# Designing a nanobody against an Asgard SWIM-type domain-containing protein

The target is a SWIM-type domain-containing protein from the Asgard group.

Target sequence: MSLPSKEVKMLEKEELTQSDIEYFRSKYGKRFVRALRAVEEGRVLEFLFRPSETTKWIVQGKRRAYLVIPGVFCTCRSFYHSVVMEREVQMCYHLLAQAIAEARNQQKRVESTDAERRDMSAELRRTD

Starting nanobody, numbered sequentially along the chain: EVQLVESGGGLVQAGGSLRLSCVASGIISSPSLLAWYRQPPGNERDWVATIVDDYTIYADSVKGRFTVSRDNAKNTLYLQMNSLEPEDTATYYCWDFNKDIWGQGTLVTVSS

All structures and binding effects described here are computed, and none is measured.

## Design 1: Y55G

Y55G is predicted to make the binder far less potent at binding the target than the template (the best design so far, here the starting nanobody). The binder's Y55, in CDR2, lies against target L45 and K108 and hydrogen bonds to the backbone of target G42. Glycine has no side chain for either task, and the variant finds no reliable binding position. The template keeps its tyrosine.

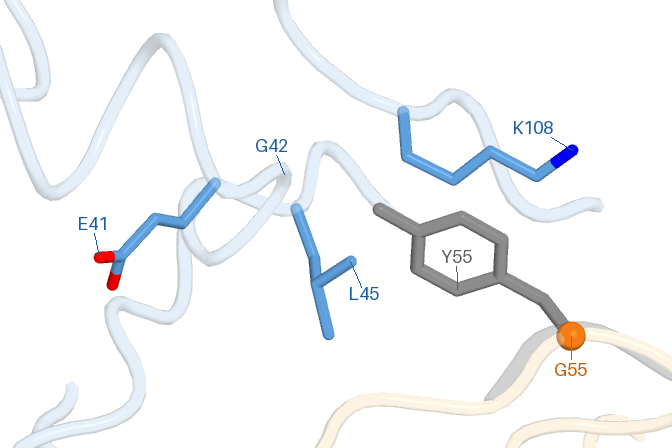
Y55G laid onto the earlier design's pose near target G42, L45 and K108, with the old side chain gray, the new one orange and target residues blue. These views use one predicted model apiece and draw its polar contacts as dashes; the text goes by what most predictions agree on, which may be fewer bonds.

## Design 2: Y55Q

When Y55Q is introduced into the template, predicted binding weakens. Glutamine still touches target K108 and hydrogen bonds to the backbone of target R109, while binder I57 picks up contacts with target G42 and K108. Position 55, however, loses its hold on target G42 and L45. A slim polar chain seems a poor substitute for the broad ring, and Y55 stays.

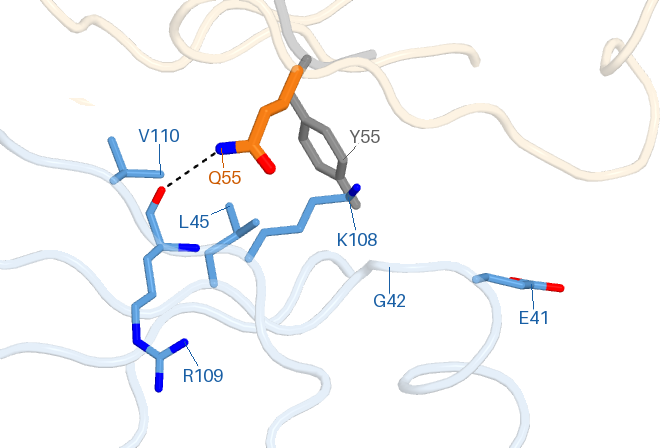
Y55Q with target G42, L45, K108 and R109.

## Design 3: D100N

The D100N variant is expected to associate with the target far less readily than the template. The binder's D100, in CDR3, forms a salt bridge with target R126, although it also sits near the like-charged target E123. Asparagine has nearly the same shape but no charge, and no dependable complex emerges. This suggests that the attraction outweighs the repulsion, so the aspartate remains.

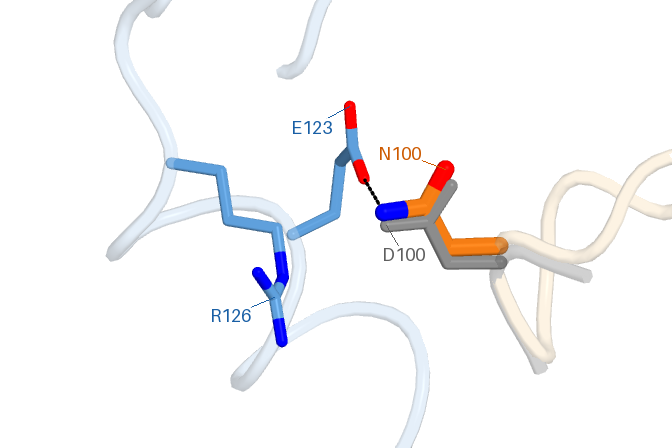
D100N with target E123 and R126.

## Design 4: D100T

With the template as the baseline, D100T sharply lowers predicted affinity. Threonine can form hydrogen bonds, but its short, branched, neutral side chain cannot reproduce the salt bridge to target R126. The binder again has no well-defined placement, and the replacement is dropped.

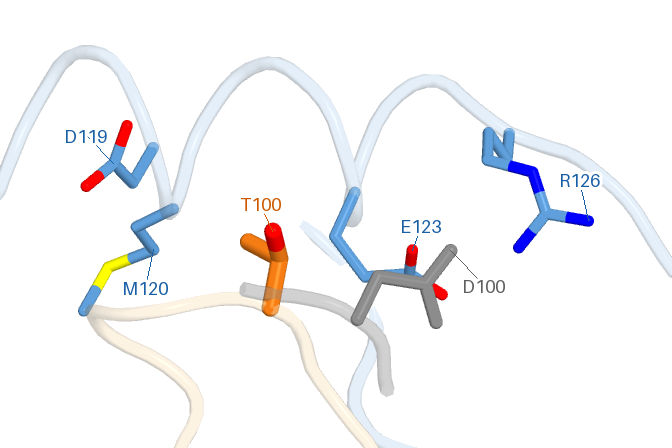
D100T with target D119, M120, E123 and R126.

## Design 5: I57P

The I57P variant is modelled to bind much less strongly than the template. The binder's I57, in CDR2, rests against target R43 and Q60, whereas the proline variant has no convincing bound arrangement. Proline removes the projecting hydrophobic side chain and also constrains the backbone, so lost packing, a distorted CDR2 or both could be responsible. I57 is retained.

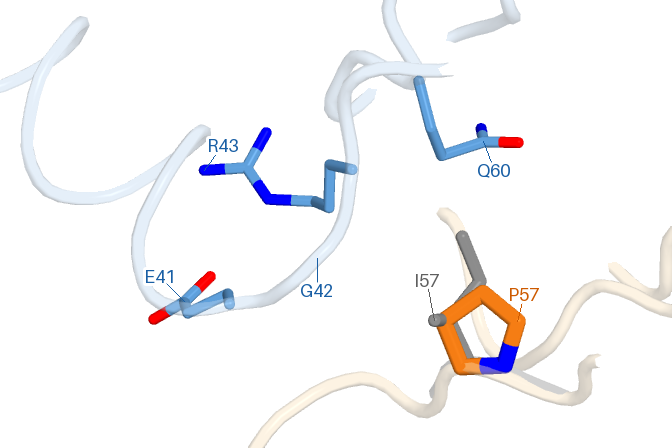
I57P with target E41, G42, R43 and Q60.

## Design 6: D100Q

Next to the template, the D100Q variant is predicted to bind far worse. Glutamine reaches farther than aspartate but offers target R126 no negative charge, and the complex cannot be modelled with confidence. Extra length apparently does not make up for the missing salt bridge. The template is unchanged.

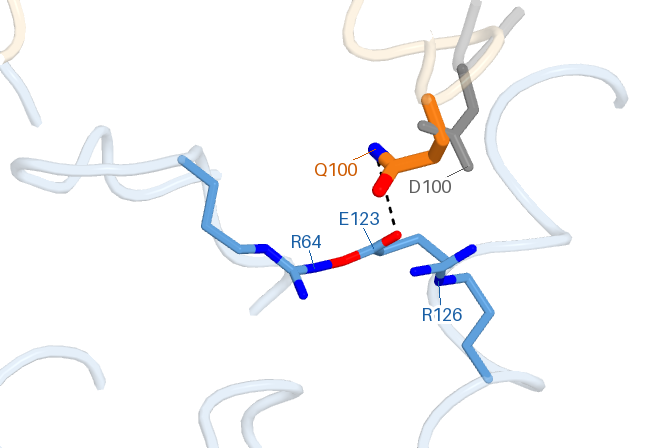
D100Q with target R64, E123 and R126.

## Design 7: P31S

P31S may, by prediction, make the binder more potent at binding the target than the template. The binder's P31, in CDR1, leans on target E111 and S112 but cannot donate a hydrogen bond. Serine stays against target S112 and hydrogen bonds to it and to target E116, a natural fit for this polar patch.

Binder S29 also gains a hydrogen bond to target E116, and binder L33 extends its packing to target L45 and F47. These gains appear to outweigh the loss of a salt bridge between binder K99 and target D119. The P31S design becomes the template.

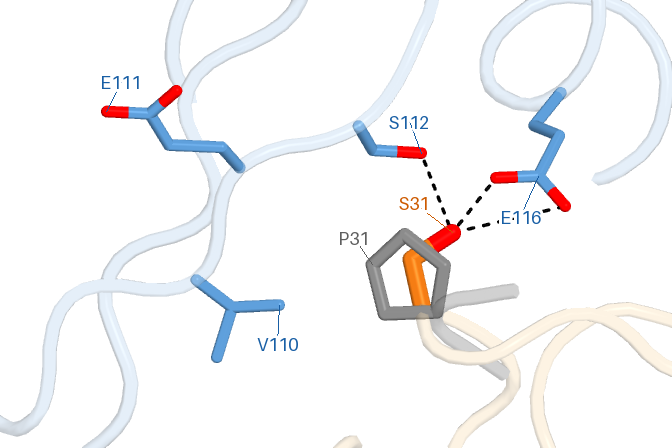
P31S with target E111, S112 and E116.

## Design 8: L33I

Introducing L33I into the new template greatly weakens computed binding. The binder's L33, in CDR1, meets a hydrophobic patch formed by target L45, F47 and I58. Isoleucine, equal in size but branched closer to the backbone, keeps target F47 and I58 and misses L45. Shape probably matters here, though that loss alone hardly explains so large an effect. Leucine stays.

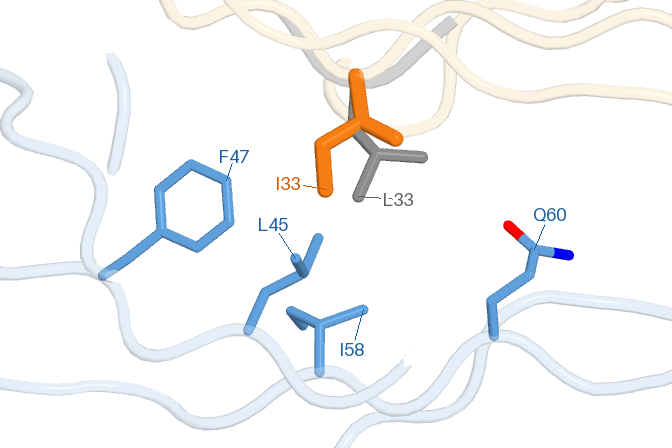
L33I with target L45, F47 and I58.

## Design 9: S31T

The S31T variant is expected to associate about as readily as the template. Threonine preserves the hydrogen bonds to target S112 and E116 and adds contact with target V110. Elsewhere, binder K99 regains its salt bridge to target D119, while binder L33 loses target L45. Either small hydroxyl side chain seems to serve, and the template keeps serine.

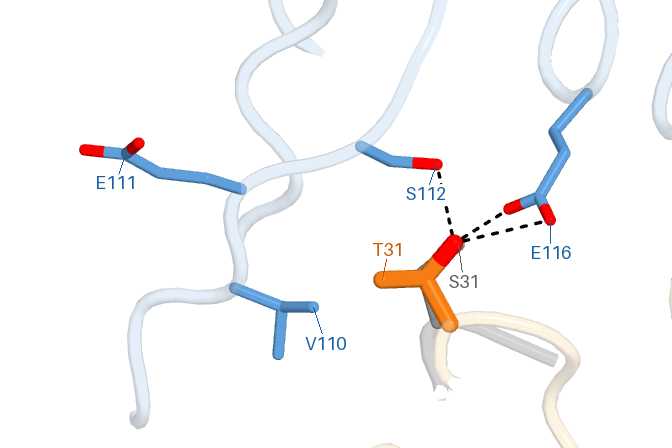
S31T with target V110, S112 and E116.

## Design 10: N98E

Measured against the template's prediction, N98E causes a large drop in computed affinity. The binder's N98, in CDR3, touches the nonpolar side chain of target M120. Glutamate brings a charge that would be costly to bury against such a surface, which may be why the variant settles into no reliable pose. It is not carried forward.

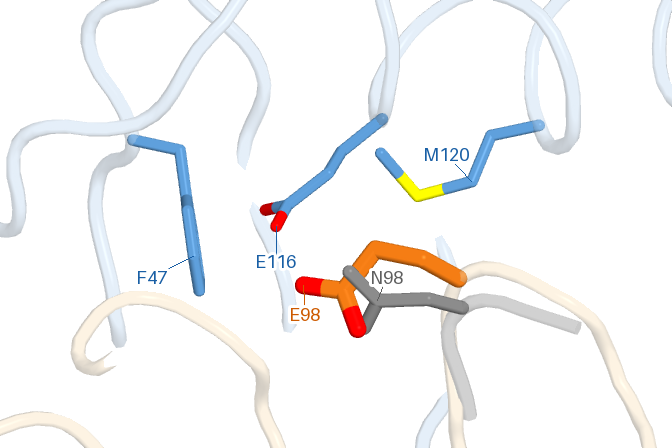
N98E with target F47, E116 and M120.

## Design 11: F97L

The F97L variant is modelled to bind less strongly than the template. The binder's F97, in CDR3, spans target I58, A65 and M120, while the smaller leucine reaches only I58. Binder L33, V52 and N98 also lose contact with target L45, F47 and M120, respectively. The ring appears to support packing beyond its own position, and it is kept.

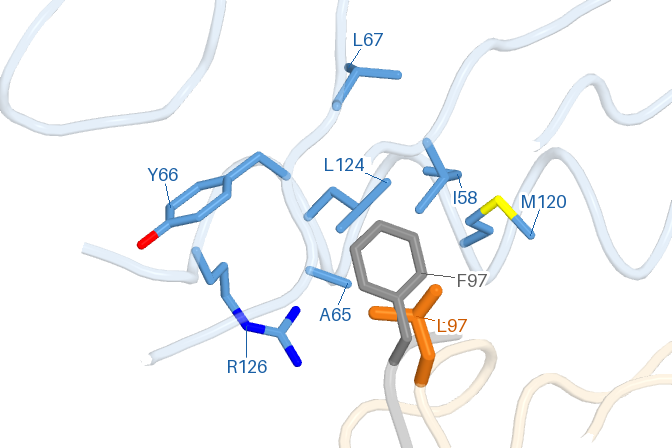
F97L with target I58, A65 and M120.

## Design 12: D100Y

Compared with the template, the D100Y variant is predicted to bind much worse. In this template, binder D100 forms salt bridges with target R64 and R126. Tyrosine is bulky and neutral, and it yields no trustworthy complex. The asparagine, threonine, glutamine and tyrosine replacements differ in shape but all remove the charge, making that the likeliest common cause. D100 stays.

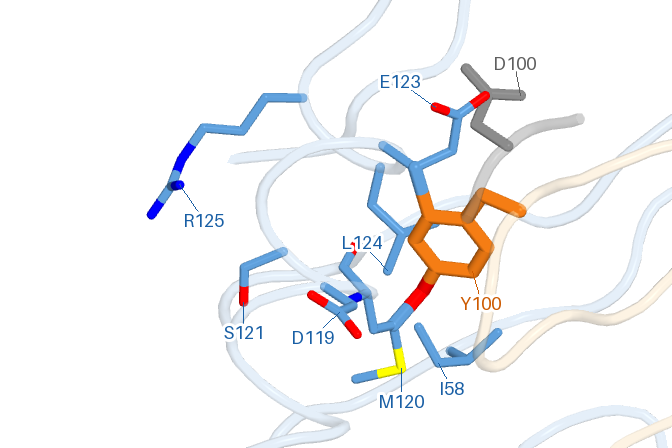
D100Y with target D119, M120, E123, L124 and R125.

## Design 13: N98F

N98F is predicted to render the binder far more potent at binding the target than the template. Where asparagine touches only target M120, phenylalanine fits among target F47, F49, I58 and M120, and its backbone hydrogen bonds to that of target S121. The ring seems to fill a hydrophobic pocket left largely unused, which would also explain the result with glutamate.

Binder F97 trades target M120 for Y66 and L124, and binder K99 recovers its salt bridge to target D119. This design, carrying P31S and N98F, becomes the template.

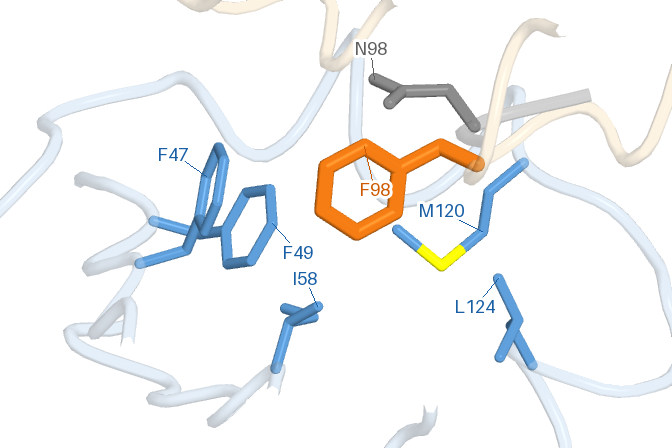
N98F with target F47, F49, I58 and M120.

## Design 14: Y55L

When Y55L is introduced into this template, modelled binding weakens. Leucine keeps the contact with target K108 but loses the packing on target G42 and L45, and it has no hydroxyl to offer the G42 backbone. Hydrophobic character alone seems insufficient here, so the tyrosine remains.

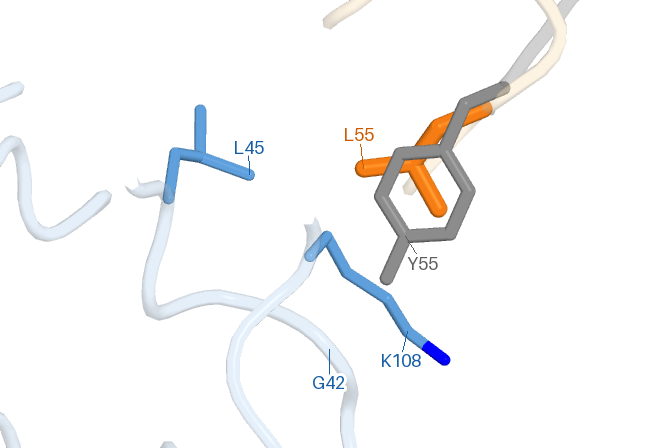
Y55L with target G42, L45 and K108.

## Design 15: W95M

The W95M variant is expected to associate roughly as readily as the template. The binder's W95, in CDR3, lies against target R64 and A65. Methionine makes no lasting contact with the target, and binder F97 loses target Y66. These contacts apparently contribute little, but the replacement offers no gain and is not adopted.

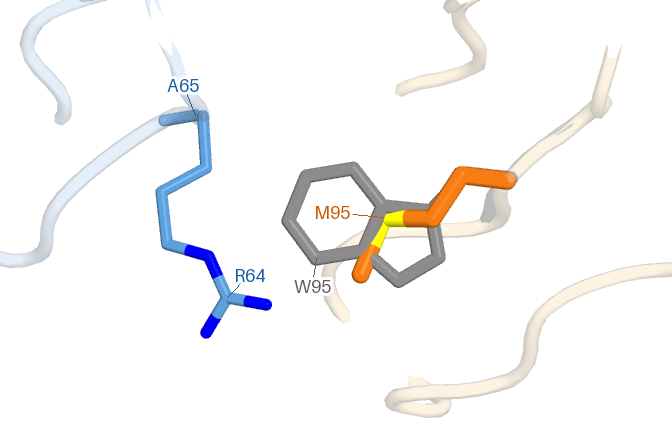
W95M with target R64 and A65.

## Design 16: F98A

Relative to the template, F98A greatly lowers predicted affinity. Alanine touches only target M120, giving up target F47, F49 and I58 and the backbone hydrogen bond to target S121. Binder F97 returns to target M120 and loses L124, while binder W95 loses target R64. The result supports the idea that this pocket needs bulk as well as nonpolar character. F98 is retained.

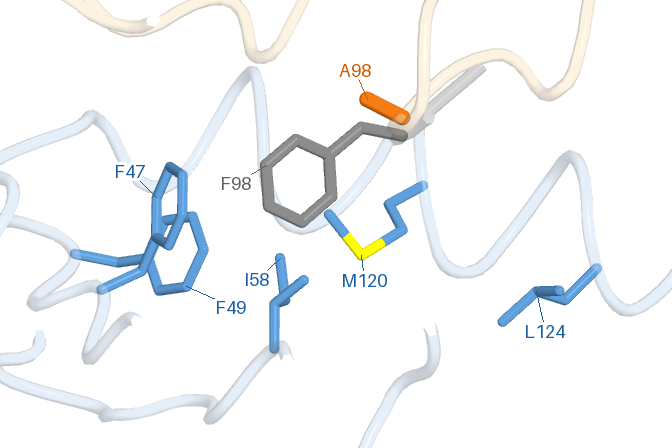
F98A with target F47, F49, I58 and M120.

## Design 17: Y55R

The Y55R variant is computed to bind less strongly than the template. Like glutamine, arginine touches target K108 and hydrogen bonds to the backbone of target R109, and here binder I57 also loses target Q60. Glutamine, leucine and arginine all forfeit target G42 and L45, which suggests that tyrosine's advantage lies in reaching them. Y55 stays.

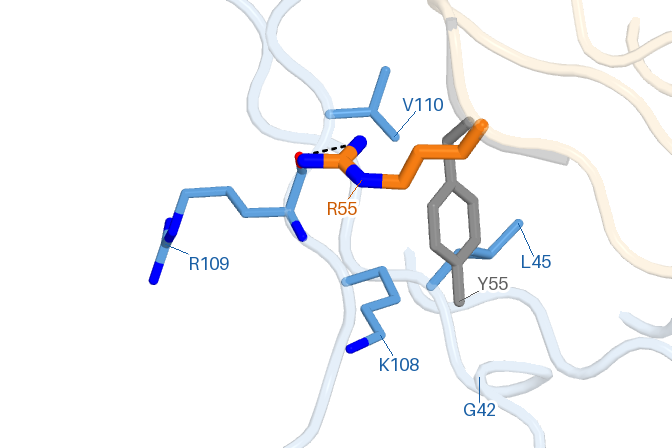
Y55R with target G42, L45, K108 and R109.

## Design 18: I57T

Next to the template, the I57T variant is predicted to bind worse. Threonine gains a hydrogen bond to the backbone of target E41 but loses isoleucine's packing against target R43 and Q60. Contact with the hydrocarbon portions of these polar side chains seems worth more than the new bond, and the template is unchanged.

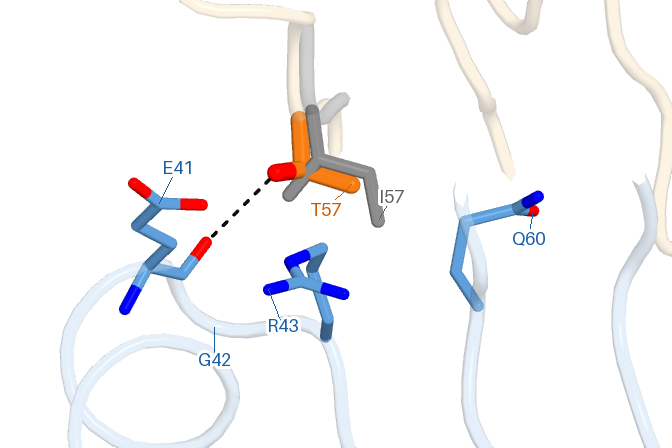
I57T with target E41, R43 and Q60.

## The final design

The best design carries P31S and N98F. It is predicted to bind far better than the starting nanobody, and its interface is modelled with confidence.

Final sequence: EVQLVESGGGLVQAGGSLRLSCVASGIISSSSLLAWYRQPPGNERDWVATIVDDYTIYADSVKGRFTVSRDNAKNTLYLQMNSLEPEDTATYYCWDFFKDIWGQGTLVTVSS

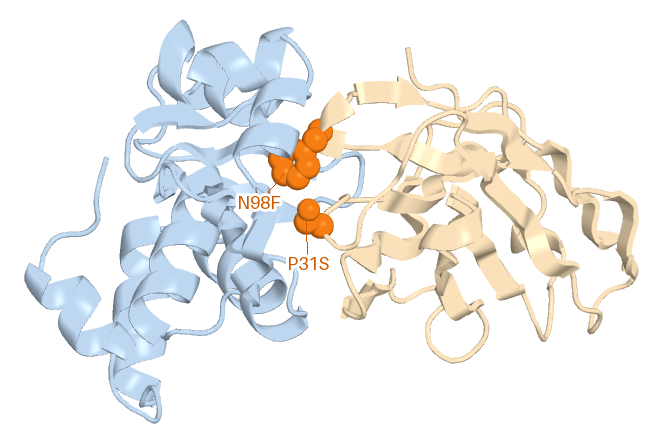
The final complex, with the target pale blue, the binder pale orange and the side chains changed by P31S and N98F shown as orange spheres.

## What this target wants from a binder

The predictions favor well-fitted hydrophobic side chains on the surface around target F47 and I58. Phenylalanine at binder position 98 gives the largest gain, supported by phenylalanine at 97 and leucine at 33. Small or charged residues at 98 are best avoided, as are leucine at 97 and isoleucine at 33.

Around this core, the models favor serine or threonine at binder position 31 for hydrogen bonding to target S112 and E116. Position 55 prefers tyrosine, which combines packing with a bond to the target G42 backbone, and position 57 prefers isoleucine to threonine or proline. Position 100 is best left as aspartate, paired with target R64 in the final model, since every neutral replacement tried is strongly disfavored. Position 95 is more forgiving and accepts methionine.

The binder's framework also takes part in the modelled interface: Y37 hydrogen bonds to target Q60, W47 to the backbone of target K62, and E44 and D46 form salt bridges with target R63. These positions are not varied here, so their importance remains untested.